# Substitutions in a minibinder against a Polyangiaceae PAS domain-containing protein

The target, a PAS domain-containing protein from Polyangiaceae, has the sequence: MSAAEFDGLHFGAIRLDRHGTVKAYNDWEAALARRDKGTVLGKNFFTDVAPCTDVAAFRGRLDRLALSGDKSYVFDFDFEFPWGKRKVRIRFLVESDDERWVFVTDVT

The starting design, a 76-residue minibinder, has the sequence: MSKELLKALAETLKDLSKKELVKDAKIIAKAFIKTNNKNDVYFDFKAFLHVVIEGAKKGGQKEILKEFEKILKKYL

Co-folded model of the target and the binder:
């Protein structure tokens, strides 16, 4: 998948390592979060990019999924932005400890 | 692209509108075919199509099948 194809998807796609470092972040997610991708790559998703996700119901769930040996999980979550909350559906996929995917769809 | 990733992407597509689903499914299928062995791709591609078709029960299944037949002819 080319970078242009990844950015052209109609859902958010984020790849994290085991520490929560952003390794991939597409244009759909950047538009939802009103972020510049250049300021997001290499940063910690939970502490630096999306602090509302640094909670048991999101970060804790991803960590437990990675430890459990299960590969995927789906749940709804409210992203909190200065301009309001956005209800999204989150799909986690743990390919390996250092390859964790977060897929985001807008359910509002 | 692994089978687990393809499955997760297929499930994600079910949340999209029919038009968006078809566009993104073509991108994902193309990427899967390009990154996998031809002999393994045919079986996994059929499984992917099944999930996409179930998700697209919003109508337009014939159009989706025609688009995926084009991908099969082009890359397999």
């Amino acid at each position: 998948m080319s970078a242009a194809e990844f950015d052209g998807l109609h859902f958010g796609a984020i790849r994290l390592d085991r520490h929560g470092t952003v390794k991939a972040y597409n244009d759909w997610e950047a538009a939802l979060a009103r972020r510049d991708k250049g300021t997001v790559l290499g940063k910690n998703f939970f502490t630096d990019v999306a602090p509302c996700t640094d909670v048991a119901a999101f970060r804790g769930r991803l960590d437990r999924l990675a430890l459990s040996g299960d590969k995927s999980y789906v749940f709804d979550f409210d992203f909190e932005f200065p301009w309001g909350k956005r209800k999204v559906r989150i799909r986690f996929l743990v390919e390996s400890d250092d390859e964790r995917w977060v897929f985001v769809t807008d359910v509002t | 692209m692994s089978k687990e990733l393809l499955k997760a992407l297929a499930e994600t597509l079910k949340d999209l509108s029919k038009k968006e689903l078809v566009k993104d499914a073509k991108i994902i299928a193309k990427a899967f075919i390009k990154t996998n062995n031809k002999n393994d791709v045919y079986f996994d591609f059929k499984a992917f199509l099944h999930v996409v078709i179930e998700g697209a029960k919003k109508g337009g299944q014939k159009e989706i099948l025609k688009e995926f037949e084009k991908i099969l002819k082009k890359y397999l």

The site has two parts. The binder's first helix lies across target strands bearing hydrophobic Leu93, Trp101 and Phe103 and charged Arg89, Arg91 and Glu95. Its second helix meets the target's N-terminal stretch, from Met1 to the loop of Leu9, His10 and Phe11.

All structures and binding changes here are computed from modelled interfaces, not measured. Each mutant is made from, and compared with, the best design so far, called the baseline. Substitutions are always in the binder.

## Mutant 1

The Leu9→Met + Thr12→Ala + Leu72→Phe mutant is predicted to enhance affinity and becomes the baseline. In the first helix, flexible Met9 keeps leucine's contacts with target Phe11 and Phe103 and also reaches target Met1. Ala12 still meets target Phe11, without threonine's hydroxyl, while position 72 stays off the interface. A better hydrophobic fit is plausible, though no substitution can be credited separately.

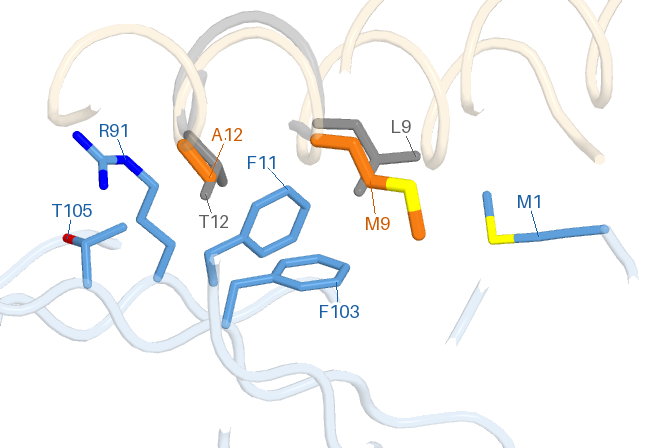
Leu9→Met and Thr12→Ala near target Met1, Phe11 and Phe103, with old side chains gray, new ones orange and target residues blue. Here and below, any dashes link polar atoms that lie close in one sampled model; the text follows the consensus of the predictions, so the two can differ.

## Mutant 2

Swapping in Ala12→Leu + Asp24→Glu is expected to leave a far weaker binder. Previously, Ala12 lay against target Phe11, and Asp24 in the second helix hydrogen-bonded to target His10, including its backbone. The mutant cannot be placed reliably, so its contacts are unknown. Both side chains grow, and either might overfill a close fit.

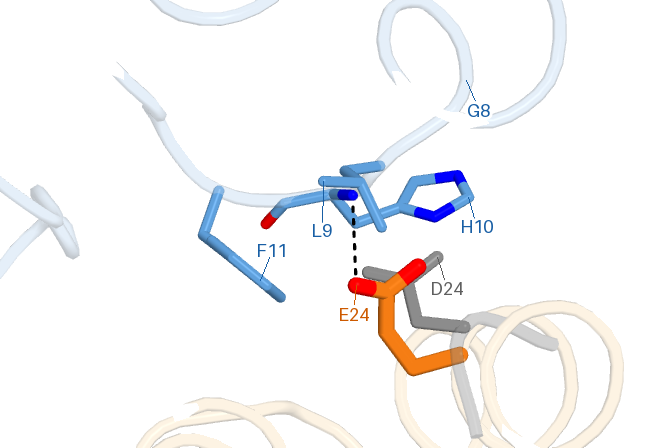
Asp24→Glu with target Gly8, Leu9, His10 and Phe11.

## Mutant 3

With Glu4→Tyr + Gln61→Arg, the modelled hold on the target is tighter, and the pair is carried forward. Glu4 sat near the like charge of target Glu95. Tyrosine removes that presumably repulsive pairing and rests against target Lys71 and Leu93. Position 61 makes no lasting target contact, so position 4 is the likelier contributor.

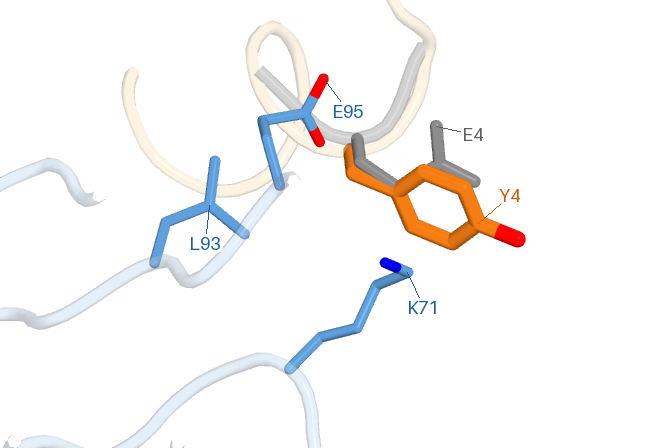
Glu4→Tyr with target Lys71, Leu93 and Glu95.

## Mutant 4

For Leu5→Val + Thr35→Gln + Val51→Ile, predicted binding worsens. Leu5 reached target Leu93, Trp101 and Phe103; the shorter valine gives up Phe103 and meets Glu95. Contacts elsewhere are reshuffled, with binder Tyr4 leaving target Lys71 and binder Met9 gaining target Phe6. Positions 35 and 51 lie outside the interface, and the cause of the decline is unresolved.

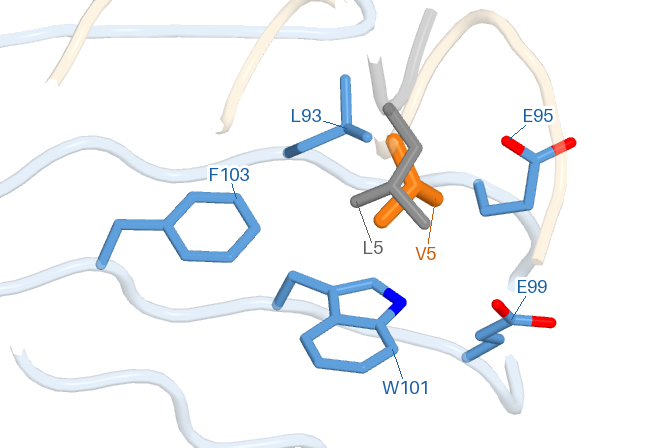
Leu5→Val with target Leu93, Glu95, Trp101 and Phe103.

## Mutant 5

In the model, Leu6→Tyr + Asp24→Ser appears to bind less strongly than the baseline. Ser24 keeps the hydrogen bond to the backbone of target His10 but loses aspartate's other interactions with that residue. Neither side chain at position 6 steadily engages the target. The carboxylate may therefore suit the histidine better than a short hydroxyl does.

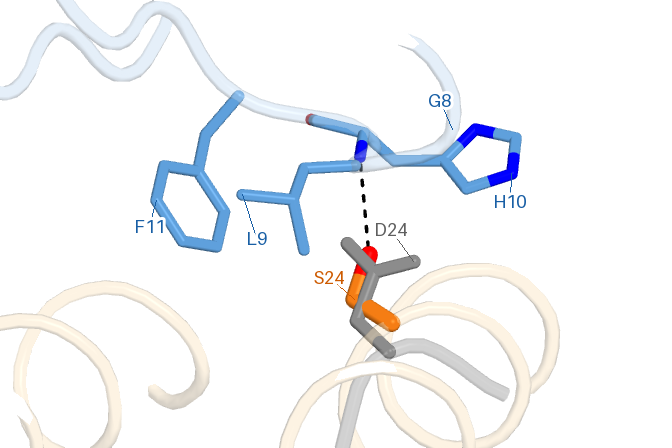
Asp24→Ser with target Gly8, Leu9, His10 and Phe11.

## Mutant 6

Tyr4→Ser + Leu5→Val is computed to bind more weakly than the baseline. Where tyrosine lay against target Lys71 and Leu93, serine only grazes Leu93 and Glu95. Val5 again trades target Phe103 for Glu95, and binder Glu11 loses its backbone hydrogen bond with target Arg91. Shrinking both neighbours may leave this end of the helix poorly seated.

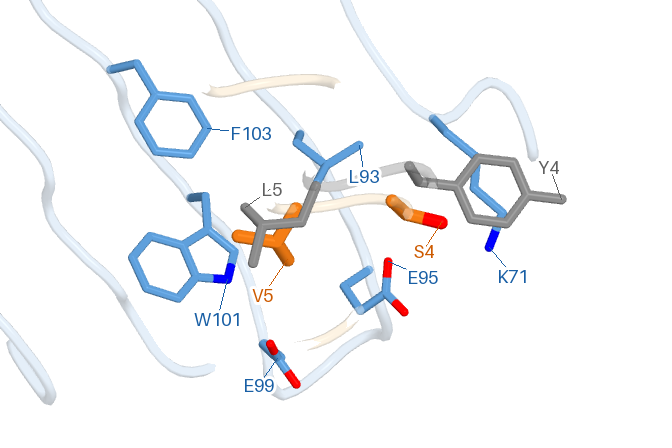
Leu5→Val and Tyr4→Ser with target Lys71, Leu93, Glu95, Trp101 and Phe103.

## Mutant 7

The Tyr4→Ser + Leu6→Tyr + Val52→Ala mutant is predicted to reduce affinity. Ser4 now hydrogen-bonds to target Glu95 but lacks the ring's contacts with target Lys71 and Leu93. Positions 6 and 52 remain clear of the target. The new bond may not repay the lost packing, although a smaller residue 52 could also loosen the binder's fold.

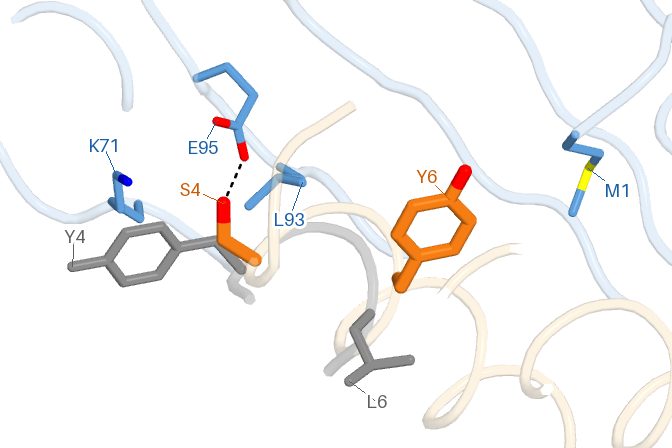
Tyr4→Ser and Leu6→Tyr with target Met1, Lys71, Leu93 and Glu95.

## Mutant 8

Introducing Leu5→Val + Ala8→Glu + Gly60→Asn is expected to give a stronger binder, which becomes the baseline. Glu8 retains alanine's contacts with target Leu93 and Phe103 and extends to Arg91, whose positive charge should suit it, though no salt bridge is seen. Val5 keeps target Leu93 and Trp101 but loses Phe103. Binder Met9 gains target Phe6 and Leu9, while Tyr4 slips from target Lys71. Loop position 60 is off the interface.

Since valine also appeared in two mutants predicted to be weaker, its value may depend on its partners.

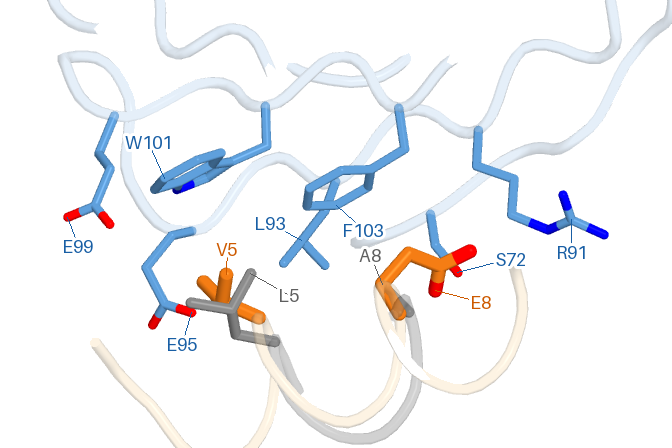
Leu5→Val and Ala8→Glu with target Arg91, Leu93, Trp101 and Phe103.

## Mutant 9

Tyr4→Ser + Gly55→Leu makes the modelled hold far looser. Tyr4 only brushes the target in this baseline, and serine replaces that with a hydrogen bond to target Glu95. Binder Leu16 loses target Phe11. These changes hardly explain so large a fall; leucine at position 55, off the interface in the third helix, may crowd the binder's own fold.

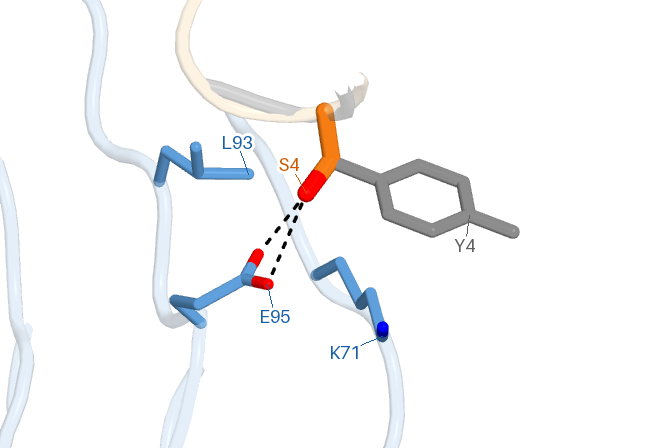
Tyr4→Ser with target Lys71, Leu93 and Glu95.

## Mutant 10

For Tyr4→Ser + Leu49→Asn, the computed verdict is poorer binding. Ser4 again bonds to target Glu95, and binder Lys30 gains a salt bridge with target Glu5, but binder Glu8 leaves target Arg91. Position 49 does not engage the target, though making it polar could destabilise the third helix.

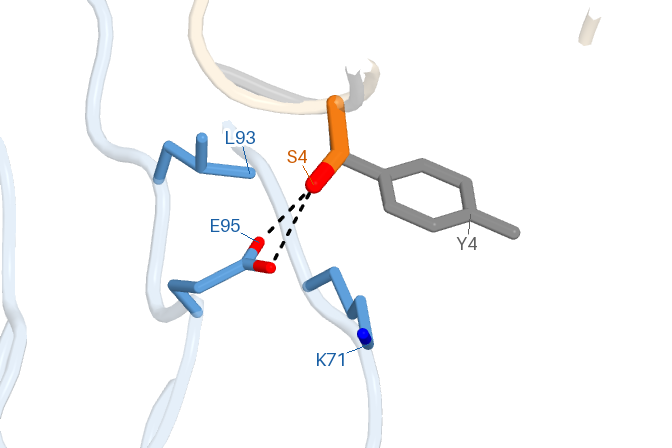
Tyr4→Ser beside target Lys71, Leu93 and Glu95.

## Mutant 11

Tyr4→Ser + Asn39→Lys + Leu76→Asn seems, by prediction, to bind less strongly than the baseline. Serine exchanges tyrosine's light contacts for the bond to target Glu95, while loop positions 39 and 76 stay away from the target. The contacts offer no clear explanation.

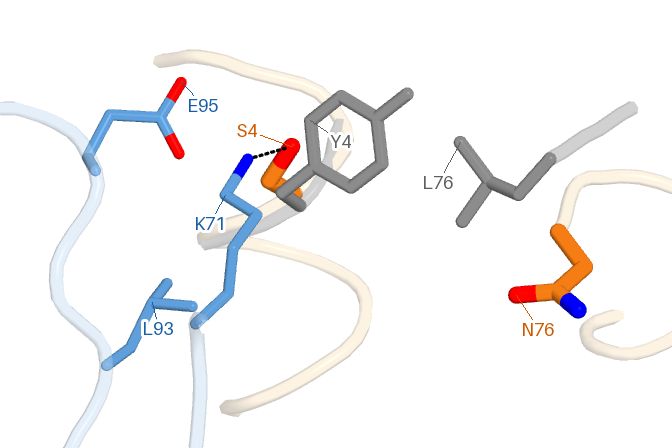
Tyr4→Ser and Leu76→Asn, with target Lys71, Leu93 and Glu95 drawn.

## Mutant 12

Tyr4→Ser + Val41→Pro is computed to bind far more weakly than the baseline. Ser4 bonds to target Glu95 as before, but binder Glu8 loses target Arg91 and binder Leu16 loses target Phe11. Position 41 lies in a loop outside the interface, where proline's rigid backbone might shift the helices indirectly.

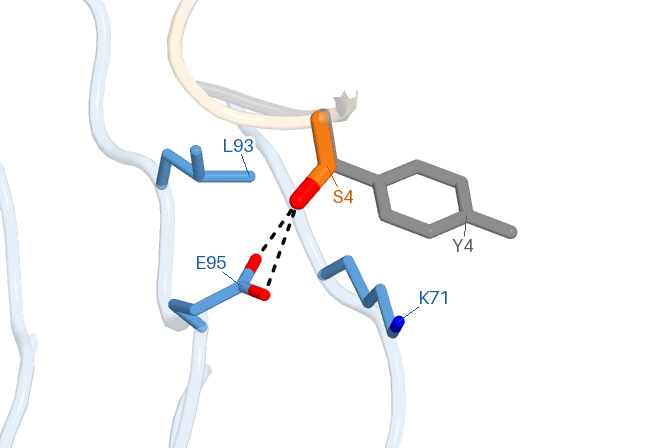
Tyr4→Ser near target Lys71, Leu93 and Glu95.

## Mutant 13

The Leu6→Tyr + Asp24→Ser + Gly55→Leu mutant is predicted to reduce affinity greatly. No dependable arrangement emerges, so the fate of Asp24's bonds to target His10 is unknown. On an earlier baseline, the first two substitutions still allowed a defined complex. Together with mutant 9, this casts suspicion on Leu55.

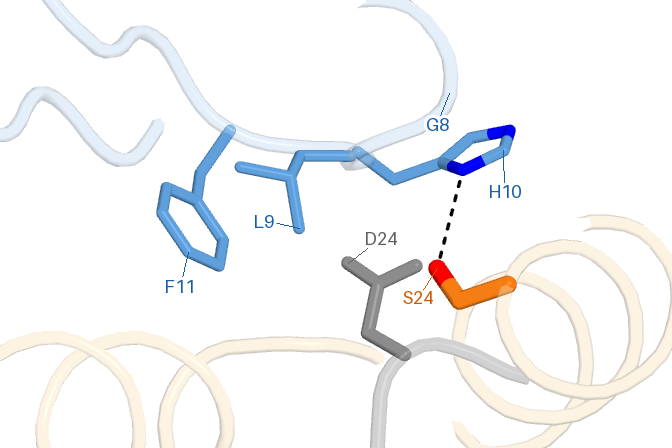
Asp24→Ser beside target Gly8, Leu9, His10 and Phe11.

## Mutant 14

Swapping in Met1→Tyr + Ala12→Tyr + Asp24→Ser is expected to leave a much weaker binder. The original residues met target Met1, Phe11 and His10, respectively, but the mutant's position on the target is uncertain. As in mutant 2, a bulky residue 12 may not fit beside target Phe11, although both mutants also replace Asp24.

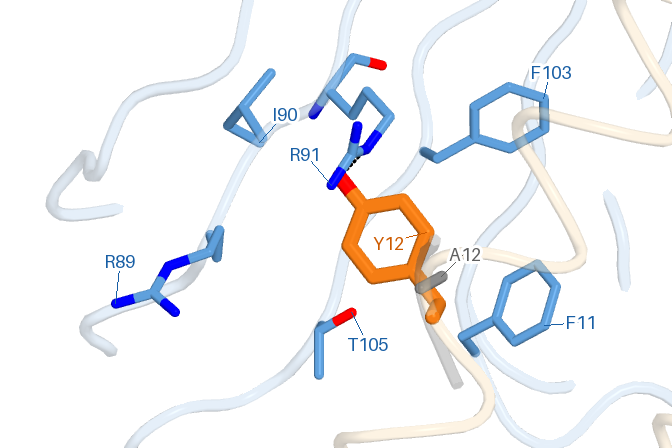
Ala12→Tyr with target Phe11, Arg89, Arg91, Phe103 and Thr105.

## Mutant 15

With Tyr4→Phe + Ala12→Lys + Ile27→Glu, the predicted hold is far looser. Again, no reliable complex is obtained. Ile27 in the second helix lay against target Met1, Glu5 and Leu9, so glutamate would put negative charge among hydrophobic groups and near another carboxylate. Lys12 would bring bulk and charge to target Phe11. Either seems costlier than removing Tyr4's hydroxyl.

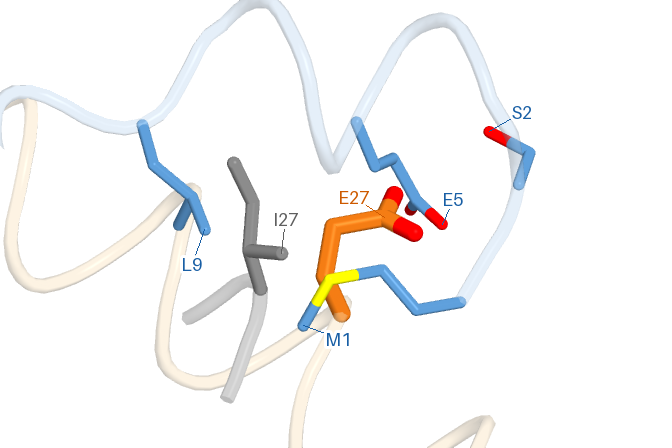
Ile27→Glu, with the mutant laid onto the earlier design's pose, beside target Met1, Glu5 and Leu9.

## Mutant 16

For Leu6→Phe + Glu11→Ala + Glu20→Ala, computed binding worsens sharply. The contacts change little: residue 6 still skims target Met1, Ala11 keeps the backbone hydrogen bond with target Arg91, and Ala20 still meets target His10. They do not explain the fall, though removing two carboxylates may weaken longer-range attraction to the target's arginines.

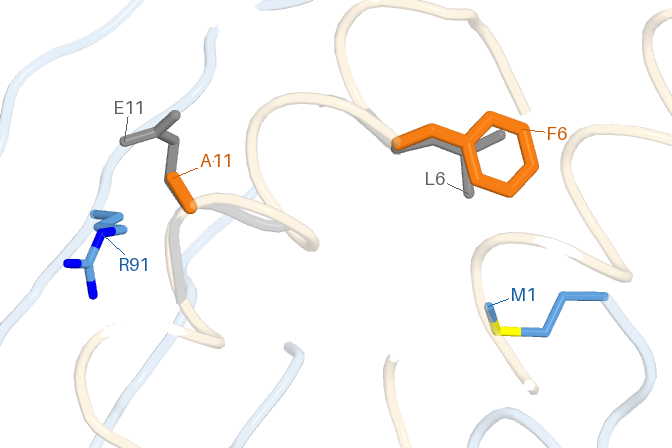
Glu11→Ala and Leu6→Phe with target Met1 and Arg91.

## Mutant 17

In the model, Glu8→Arg + Glu11→Phe + Leu16→Ile appears to bind far less strongly than the baseline. Arg8 hydrogen-bonds to target Ser72 and keeps Leu93 but abandons Arg91 and Phe103. The binder's new Phe11 preserves the backbone bond with target Arg91, while Ile16 keeps target His10 and loses target Phe11. Less acidity near the arginines and poorer aromatic packing could both contribute.

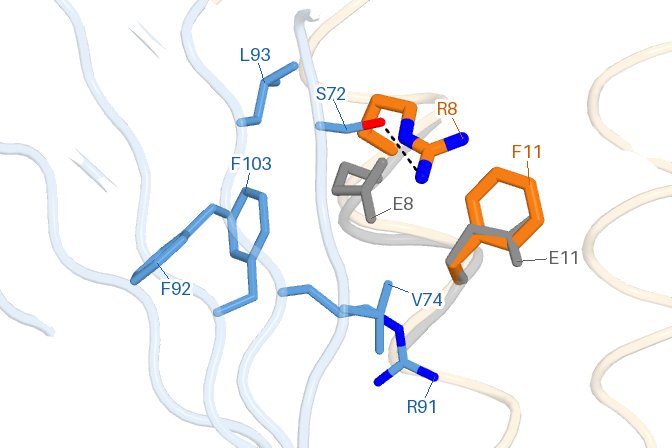
Glu8→Arg and Glu11→Phe with target Ser72, Arg91, Leu93 and Phe103.

## What the predictions favor

The best design is mutant 8, which has a confidently modelled interface and is predicted to bind far better than the start. It carries Glu4→Tyr + Leu5→Val + Ala8→Glu + Leu9→Met + Thr12→Ala + Gly60→Asn + Gln61→Arg + Leu72→Phe.

Its sequence is: MSKYVLKEMAEALKDLSKKELVKDAKIIAKAFIKTNNKNDVYFDFKAFLHVVIEGAKKGNRKEILKEFEKIFKKYL

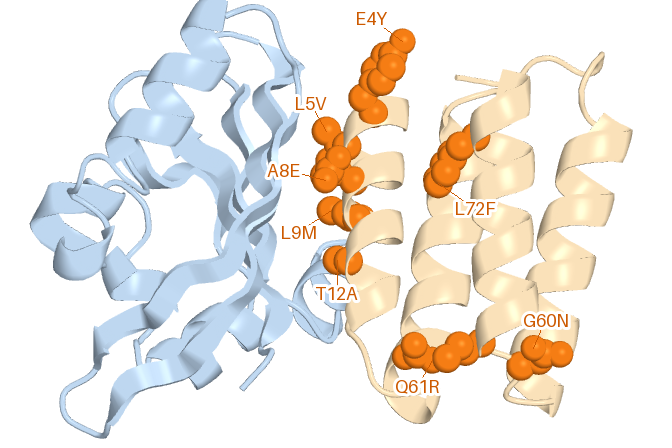
The final complex, with the target pale blue, the binder pale orange and side chains that differ from the start as orange spheres.

Because substitutions always came in groups, preferences at single positions remain inferences. The predictions favor a hydrophobic face on the binder: Val5 against target Leu93 and Trp101, flexible Met9 among target Phe6, Phe11 and Phe103, small Ala12 and aliphatic Leu16 at target Phe11, and Ile27 against target Met1 and Leu9.

Around that face they favor acidic side chains. Binder Glu8 and Glu11 lie near target Arg91, the unchanged Asp15 forms salt bridges with target Arg89 and Arg91, and Glu20 and Asp24 meet target His10, the aspartate through hydrogen bonds. Position 4 differs: near target Glu95, designs with tyrosine fare better than those with glutamate or serine.

The predictions argue against bulk at position 12, charge at 27, replacing Asp24, and stripping acids from the rim. They also disfavor mutants with Pro41 or Leu55, which suggests that the fold behind the interface needs preserving too.